# Side-chain replacements in an antibody Fv against a bacterial DUF4397 protein

The starting design is an antibody Fv modelled against a patch of strands and loops on a bacterial DUF4397 domain-containing protein.

Target: MAAGAASARNTTAFAAETKIVSLYATVPVFVKFGDSTVTAASTDHYFPAGLYYDIAIGGDQAGHYTHLAVLRSGTTSGDVYLSEKE

Starting design: VH: EVQLVQSGAEVKKPGASVKVSCKASGYTDDRYFAHWVRQAPGQGLEWIGGILVVFDAAKYRQKFQGRVTMTADTSTSTVYMELSSLRSEDTAVYYCARQGLRTHDDPDEPYKVVWGQGTLVTVSS VL: DVQVTQSPSSLSASVGDRVTITCRSSQSVDPYLLGNSLSWYLHKPGKAPQLLIYEISNRASGVPDRFSGSGSGTDFTLTISSLQPEDFATYYCMQLDFVTWTFGQGTKVEIK

Computed backbone of the complex, before any changes:
């Protein structure tokens, strides 16, 4: 997934059984979870480059996010790698 | 302790393909890079590419783009590199290497690199 | 692609000599950027590469203190303070840029 000057998100929604999304970025990014309309802005949660994260996206009661939006933090574009886990 | 065991030597003709395997013993975590590096006779080490196994995502040196494919089979803890359209210049020893991903709990993982024994690929007419 | 150049390509030295190898990268290394670093490897024929120095100046486990690394930005140095017979090998600098590795062309160290 591209981490660029404009907000981008996963095209295919996370599977219904997904509990955890794994994240690794090659540039610092702002990240926001949501539905198919989610966009990331510079006020959203910051993730540094070069660290592996497992992020809970909720159970049935916590709301199951389907999408993640990313926006680069600086002036250099890069990538965000995502993987879904139960 | 992880050990990497590569498939045996290959002899190929120009224009053929080769697929080299690299199997990890013991540890089954998929949170690592699997890299491929080669050394041709009289030459230095050359990075070909790598696969981020947990993300099923490969990145290749531009020189090899279009001729190389890297894949992983997490059920067997094995990664593969396939190089197509072989030329005599592709004669080399091919190494796999495993590099961990940095986490808060394990900040030194990227420097705990394990190497396979190497696989000689000979391309000759 | 990042390009990494070493100097010299080969050298001859005696046991006990101080040896210096330099490395220049086309892309700056920021030691505070977690996926960006500069390492040094030792490679002998028939053996897998051996990590000597990571993150510019840190010795890998089991590496003798005669090996040291220094530098910043685009320019880096490996120093062997007193060359030993087992140090006959080819040395590589390598830049890690998150998902990619870039090796220098290598420096062959030969004992006189």
């Amino acid at each position: 997934m591209a981490a660029g000057a404009a907000s981008a998100r996963n095209t295919t929604a996370f599977a219904a059984e997904t509990k955890i999304v794994s994240l690794y970025a090659t540039v610092p990014v702002f990240v926001k979870f949501g539905d198919s309309t989610v966009t990331a802005a510079s006020t959203d949660h910051y993730f540094p480059a070069g660290l592996y994260y497992d992020i809970a996206i909720g159970g049935d009661q916590a709301g199951h996010y389907t999408h993640l939006a990313v926006l680069r933090s600086g002036t250099t574009s890069g990538d965000v790698y995502l993987s879904e886990k139960e | 302790e992880v050990q990497l065991v590569q498939s045996g030597a290959e002899v190929k003709k120009p224009g053929a393909s080769v697929k080299v395997s690299c199997k990890a013993s013991g540890y089954t975590d998929d949170r690592y890079f699997a890299h491929w590096v080669r050394q041709a006779p009289g030459q230095g080490l050359e990075w070909i590419g790598g696969i981020l196994v947990v993300f099923d995502a490969a990145k290749y040196r531009q020189k090899f783009q279009g001729r190389v494919t890297m894949t992983a089979d997490t059920s067997t803890s094995t990664v593969y590199m396939e190089l197509s359209s072989l030329r005599s210049e592709d004669t080399a020893v091919y190494y796999c290497a495993r590099q961990g991903l940095r986490t808060h709990d394990d900040p030194d993982e990227p420097y705990k690199v394990v190497w396979g024994q190497g696989t000689l690929v000979t391309v000759s007419s | 692609d990042v390009q990494v150049t070493q100097s010299p390509s080969s050298l001859s030295a005696s046991v006990g000599d101080r040896v210096t190898i330099t490395c220049r990268s086309s892309q700056s290394v920021d030691p505070y950027l977690l996926g960006n670093s500069l390492s040094w490897y030792l490679h002998k024929p028939g053996k897998a590469p051996q990590l000597l120095i990571y993150e510019i100046s840190n010795r890998a486990s089991g590496v003798p203190d005669r090996f040291s690394g220094s530098g910043s930005g685009t320019d880096f140095t490996l120093t062997i303070s007193s060359l030993q017979p087992e140090d006959f090998a080819t040395y590589y600098c390598m830049q890690l840029d998150f998902v990619t590795w870039t090796f220098g062309q290598g420096t062959k160290v030969e004992i006189k």

Numbering runs sequentially along each chain, not by an antibody scheme. Heavy-chain CDR-H2 lies across the target's strands near Tyr24 and Tyr81, while CDR-H3 follows the target loop bearing Leu51 and Tyr52. Light-chain CDR-L1 and CDR-L3 meet the target around Thr26 and Gly50, and CDR-L3 also reaches Tyr81.

Nothing here is measured: the structures are computed, and every binding effect reflects a model's assessment of the interface.

## Heavy-chain F55Y

Heavy-chain Phe55, in CDR-H2, nestles among target Ser22, Leu23, Tyr24, Tyr52, Tyr81, Leu82 and Ser83. What happens when it becomes tyrosine?

Prediction: Predicted affinity is far lower than for the starting design, which is kept. The mutant cannot be placed reliably on the target. The added hydroxyl may find neither room nor a hydrogen-bond partner in this enclosed spot.

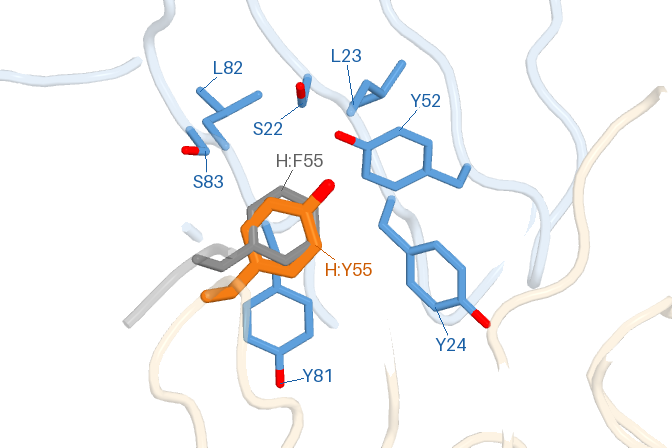
Heavy-chain F55Y, with the old side chain gray, the new one orange, and target residues including Tyr24, Tyr52 and Tyr81 blue. Here and below, any dashes link polar atoms that lie close in one sampled model; the text counts only contacts that most of the models share.

## Heavy-chain L52Y and V54Y

In the same loop, heavy-chain Leu52 rests on target Tyr81, while Val54 touches target Tyr52 and hydrogen-bonds through its backbone to Ser83. How do tyrosines at both positions fare?

Prediction: Predicted affinity decreases, and the starting design stays. The mutant's binding geometry is uncertain. Bulky rings may crowd the target's own tyrosines, though neither replacement can be blamed individually.

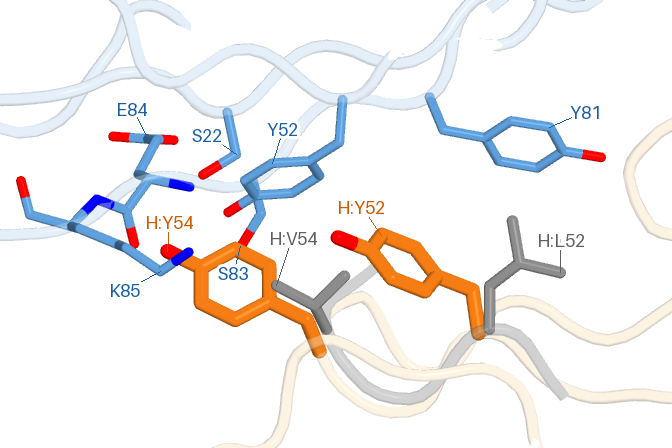
Heavy-chain L52Y and V54Y, overlaid on the earlier design's pose near target Tyr52, Tyr81 and Ser83.

## Heavy-chain T103R and light-chain L33I

Heavy-chain Thr103, in CDR-H3, lies against target Tyr52, whereas light-chain Leu33, in CDR-L1, has no consistent target contact. What if they become arginine and isoleucine, respectively?

Prediction: The pair lowers predicted affinity and is dropped. No dependable model of the complex emerges. A long, charged arginine might fit poorly beside the target's ring, but the isoleucine could also contribute.

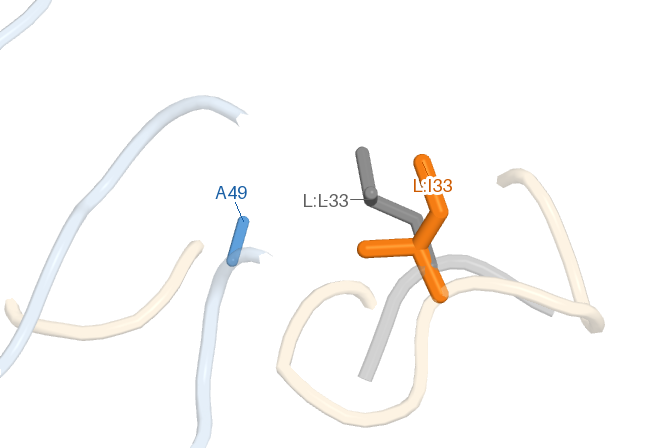
Light-chain L33I, overlaid on the earlier design's pose near target Ala49.

## Light-chain L33N

Does it matter if light-chain Leu33, which has no lasting hold on the target, alone becomes asparagine?

Prediction: Predicted affinity is higher, making this the best design so far. Asn33 forms no regular target contact either, so contacts do not explain the gain. A small polar residue may better suit the loop's shape or its exposure to water.

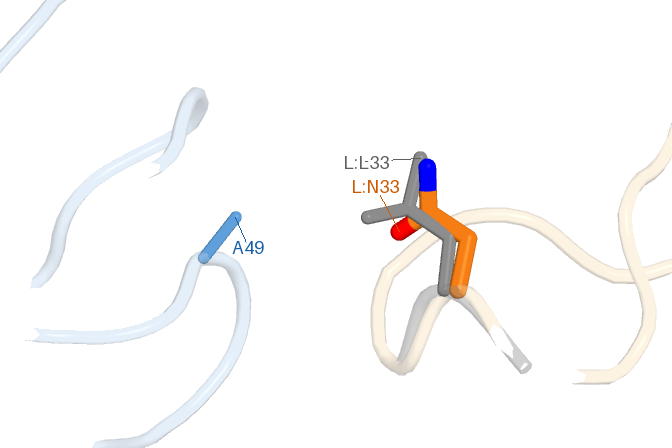
Light-chain L33N, shown with target Ala49.

## Heavy-chain R102V

Heavy-chain Arg102, in CDR-H3, leans on target Leu51 and shares a backbone-to-backbone hydrogen bond with target Tyr52. What does valine do here?

Prediction: Against the best design so far, predicted affinity decreases, so arginine stays. Valine preserves both interactions, which leaves the loss unexplained by contacts. Arginine's length or charge may matter.

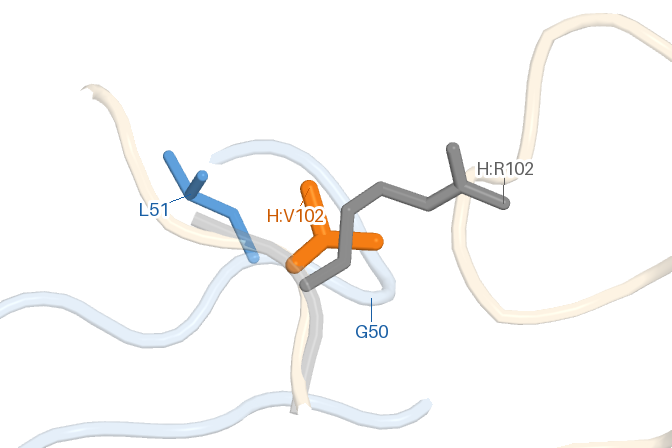
Heavy-chain R102V beside target Gly50 and Leu51.

## Heavy-chain R102L

What about leucine, which reaches farther than valine, in place of heavy-chain Arg102 alongside target Leu51 and Tyr52?

Prediction: This mutant also has lower predicted affinity and is set aside. The packing and backbone bond again survive. Together the two results suggest that the position prefers a long or charged side chain, despite the hydrophobic target residue next to it.

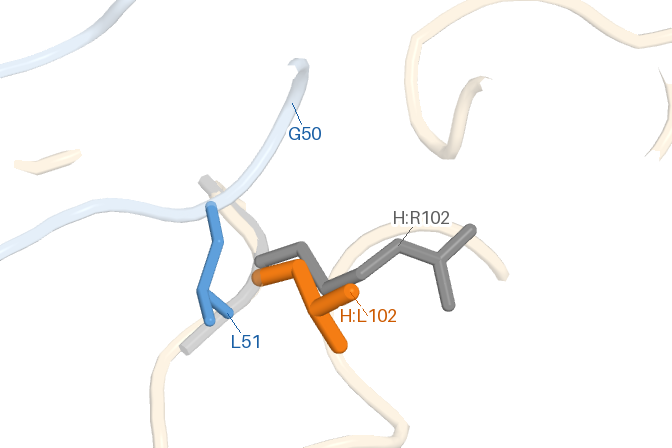
Heavy-chain R102L beside target Gly50 and Leu51.

## Light-chain G35H

Light-chain Gly35, in CDR-L1, only grazes target Gly50. What comes of putting histidine there?

Prediction: Predicted affinity is about the same, and glycine is retained. Histidine meets target Thr26, Ala49 and Gly50 and hydrogen-bonds to the Thr26 backbone. The cost of stripping water from a polar ring may cancel what these contacts offer.

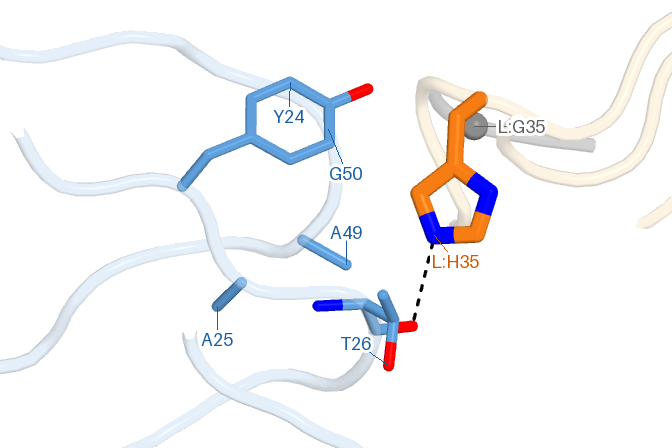
Light-chain G35H with target residues including Thr26, Ala49 and Gly50.

## Light-chain F98G

In the best design so far, light-chain Phe98 of CDR-L3 sits against target Thr26. What follows when glycine replaces it, removing the side chain?

Prediction: Predicted affinity increases, and F98G is carried forward with L33N. Gly98 hardly reaches Thr26, but heavy-chain Arg102 gains a hydrogen bond to the backbone of target Gly50. Removing the ring may let the neighbouring loops settle more comfortably.

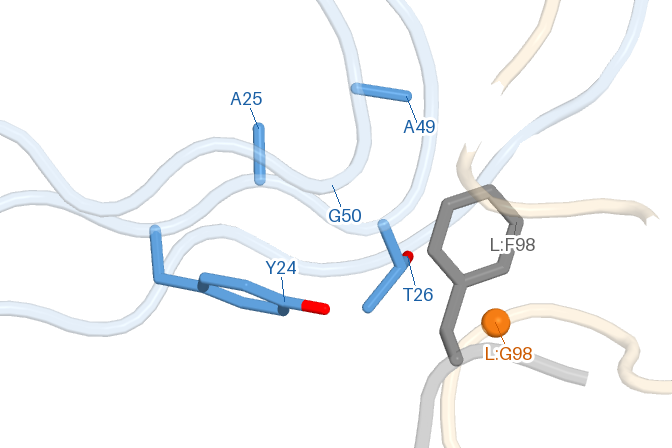
Light-chain F98G with target residues including Tyr24, Thr26 and Gly50.

## Heavy-chain G100E and light-chain G35A

Heavy-chain Gly100, in CDR-H3, has no persistent target contact, and light-chain Gly35 now brushes target Thr26, Ala49 and Gly50. How does the design respond to glutamate and alanine, respectively?

Prediction: Together they give higher predicted affinity, and both are kept. Light-chain Ala35 rests on target Thr26, and light-chain Leu34 gains contact with Gly50. Heavy-chain His104 forms a backbone-to-backbone hydrogen bond with target Tyr52 and heavy-chain Pro107 meets Leu51, while heavy-chain Arg102 loses its bond to Gly50. The methyl group may fill a small gap and the glutamate may reshape CDR-H3, but their contributions cannot be separated.

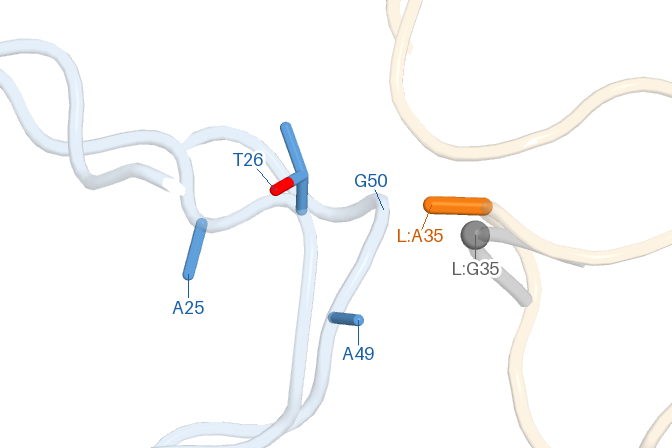
Light-chain G35A near target Ala25, Thr26, Ala49 and Gly50.

## Heavy-chain F55H

Heavy-chain Phe55 spans the target's Ser22–Tyr24 and Tyr81–Ser83 strand segments and touches Tyr52. How does histidine's smaller, polar ring compare?

Prediction: Predicted affinity decreases sharply, so phenylalanine remains. Histidine keeps the Tyr81–Ser83 contacts and hydrogen-bonds to the backbones of target Leu82 and Ser83, but loses Ser22–Tyr24 and Tyr52. The new bonds apparently cannot make up for broad nonpolar packing.

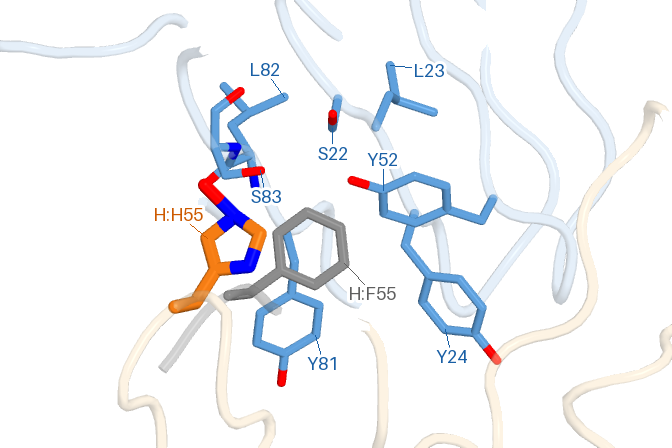
Heavy-chain F55H among target residues including Tyr24, Tyr81, Leu82 and Ser83.

## Heavy-chain T103S

Heavy-chain Thr103 contacts target Tyr52. What is the effect of serine, which lacks its methyl group?

Prediction: There is little change in predicted affinity, and threonine stays. Serine only skims target Leu51 and Tyr52, suggesting that the methyl's packing contributes little.

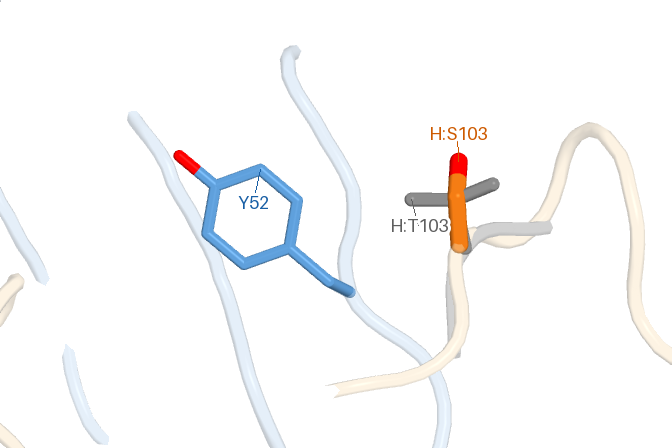
Heavy-chain T103S next to target Tyr52.

## Heavy-chain R31K

Heavy-chain Arg31, in CDR-H1, also lies against target Tyr52. Does lysine make a difference?

Prediction: Predicted affinity holds roughly steady, and the replacement is not adopted. Lysine keeps the contact, probably because it too offers a long, flexible chain with a positive tip.

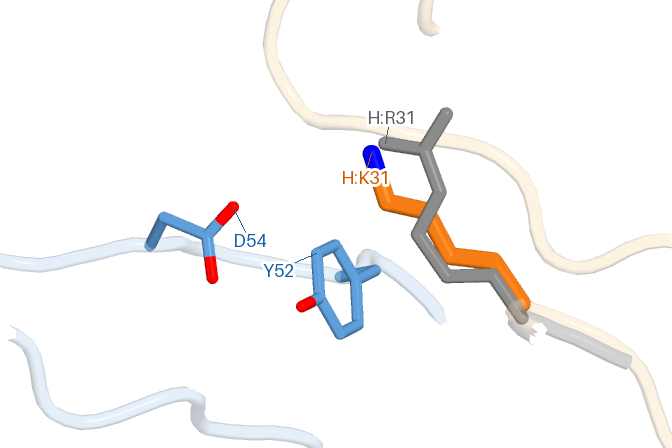
Heavy-chain R31K with target Tyr52 and Asp54.

## Heavy-chain F33I

Heavy-chain Phe33, in CDR-H1, touches target Tyr24 in the starting design but has no stable target contact in the best design so far. What if it becomes isoleucine?

Prediction: The mutant's predicted affinity is higher, and it becomes the best design so far. Ile33 likewise lacks a consistent target partner, so contacts offer no explanation. A smaller hydrophobic residue might ease packing among the antibody's own loops.

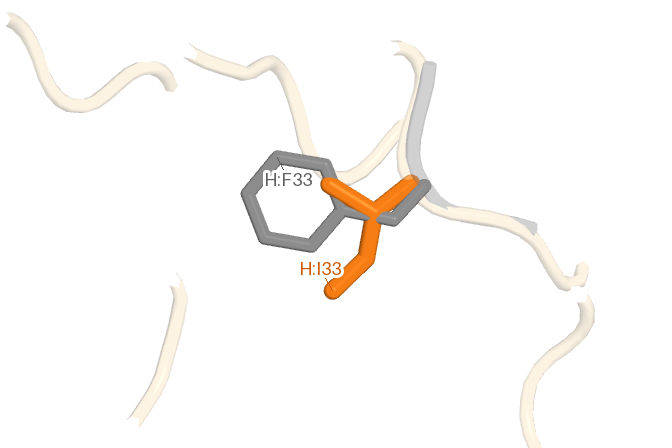
Heavy-chain F33I, with no target residue near enough to be drawn.

## Light-chain L34Y

Light-chain Leu34, in CDR-L1, covers target Gly50 and Leu51. How does tyrosine fare in its place?

Prediction: Predicted affinity is essentially unchanged, so leucine is retained. Tyrosine keeps those contacts and adds a backbone-to-backbone hydrogen bond with target Ala49, while heavy-chain His104 picks up target Leu51. The additions may be too weak to matter, or offset by the cost of accommodating the ring.

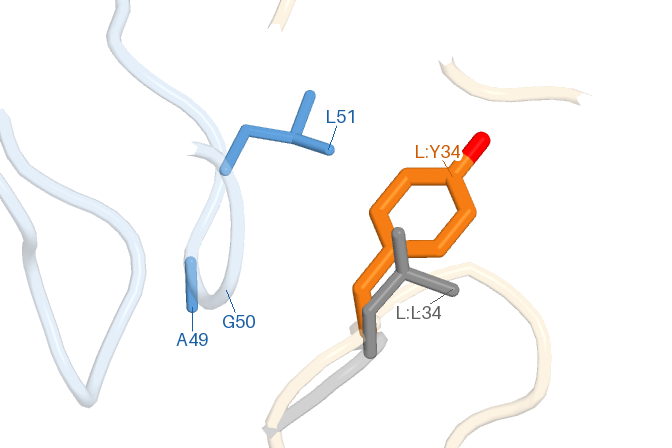
Light-chain L34Y by target Ala49, Gly50 and Leu51.

## Light-chain L34I

And if light-chain Leu34, on target Gly50 and Leu51, gives way to its isomer isoleucine?

Prediction: Again predicted affinity is about level, and leucine stays. Isoleucine touches the same residues, suggesting that this stretch of target loop accepts hydrophobic cover in several shapes.

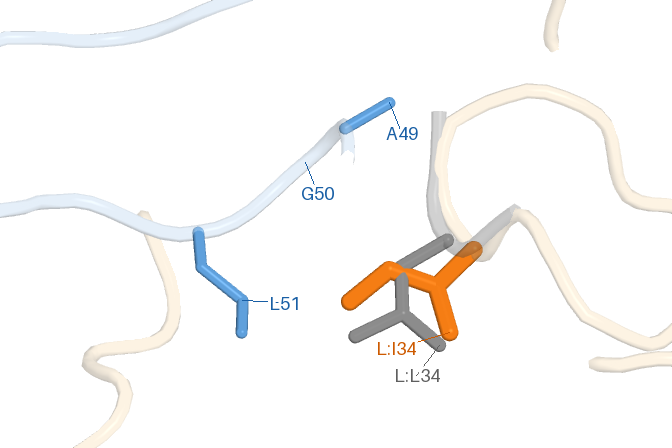
Light-chain L34I by target Ala49, Gly50 and Leu51.

## Heavy-chain F55I

Heavy-chain Phe55 bridges target Ser22–Tyr24, Tyr52 and Tyr81–Ser83. What happens with isoleucine, which is hydrophobic but has no ring?

Prediction: Predicted affinity is much lower, and the replacement is dropped. Isoleucine reaches only Tyr81–Ser83, and heavy-chain His104 loses its backbone bond with target Tyr52. Hydrophobicity alone seems insufficient without phenylalanine's reach and flat shape.

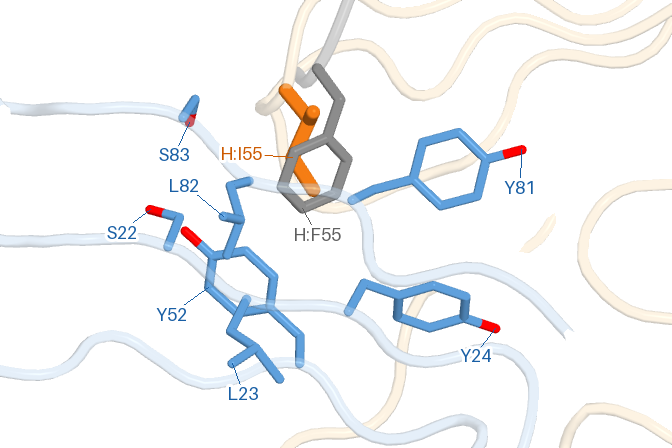
Heavy-chain F55I among target residues including Tyr24, Tyr52 and Tyr81.

## The resulting design

The best design overall combines heavy-chain F33I and G100E with light-chain L33N, G35A and F98G. Its predicted affinity is far higher than the starting design's, and its interface is modelled with confidence.

Final design: VH: EVQLVQSGAEVKKPGASVKVSCKASGYTDDRYIAHWVRQAPGQGLEWIGGILVVFDAAKYRQKFQGRVTMTADTSTSTVYMELSSLRSEDTAVYYCARQELRTHDDPDEPYKVVWGQGTLVTVSS VL: DVQVTQSPSSLSASVGDRVTITCRSSQSVDPYNLANSLSWYLHKPGKAPQLLIYEISNRASGVPDRFSGSGSGTDFTLTISSLQPEDFATYYCMQLDGVTWTFGQGTKVEIK

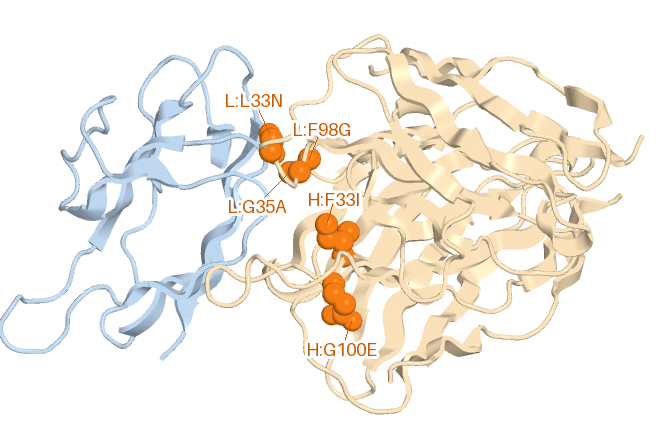
The whole final complex, with the target pale blue, the binder pale orange, and side chains that differ from the start as orange spheres.

## What does this target want from a binder?

Above all, the predictions favor phenylalanine at heavy-chain position 55, where a nonpolar ring bridges the target's strands. Tyrosine, histidine and isoleucine all cost a great deal of predicted affinity. Beside it, heavy-chain Leu52 and Val54 are favored over a pair of tyrosines.

Target Tyr52 is the other hub, contacted by heavy-chain Arg31, Leu101 and Thr103 and bonded backbone to backbone with heavy-chain Arg102 and His104. Among these positions, the predictions favor arginine over valine or leucine at 102 and tolerate lysine at 31 and serine at 103. Arginine at 103 is suspect, though tried only in a pair.

Near target Thr26, the predictions favor small light-chain residues: glycine at 98 and, alongside heavy-chain Glu100, alanine at 35. Light-chain position 34 accepts leucine, isoleucine or tyrosine over target Gly50 and Leu51. Residues without steady target contact matter too, with light-chain Asn33 and heavy-chain Ile33 both preferred. Extra contacts and hydrogen bonds are not worth pursuing for their own sake, since they can appear without any increase in predicted affinity.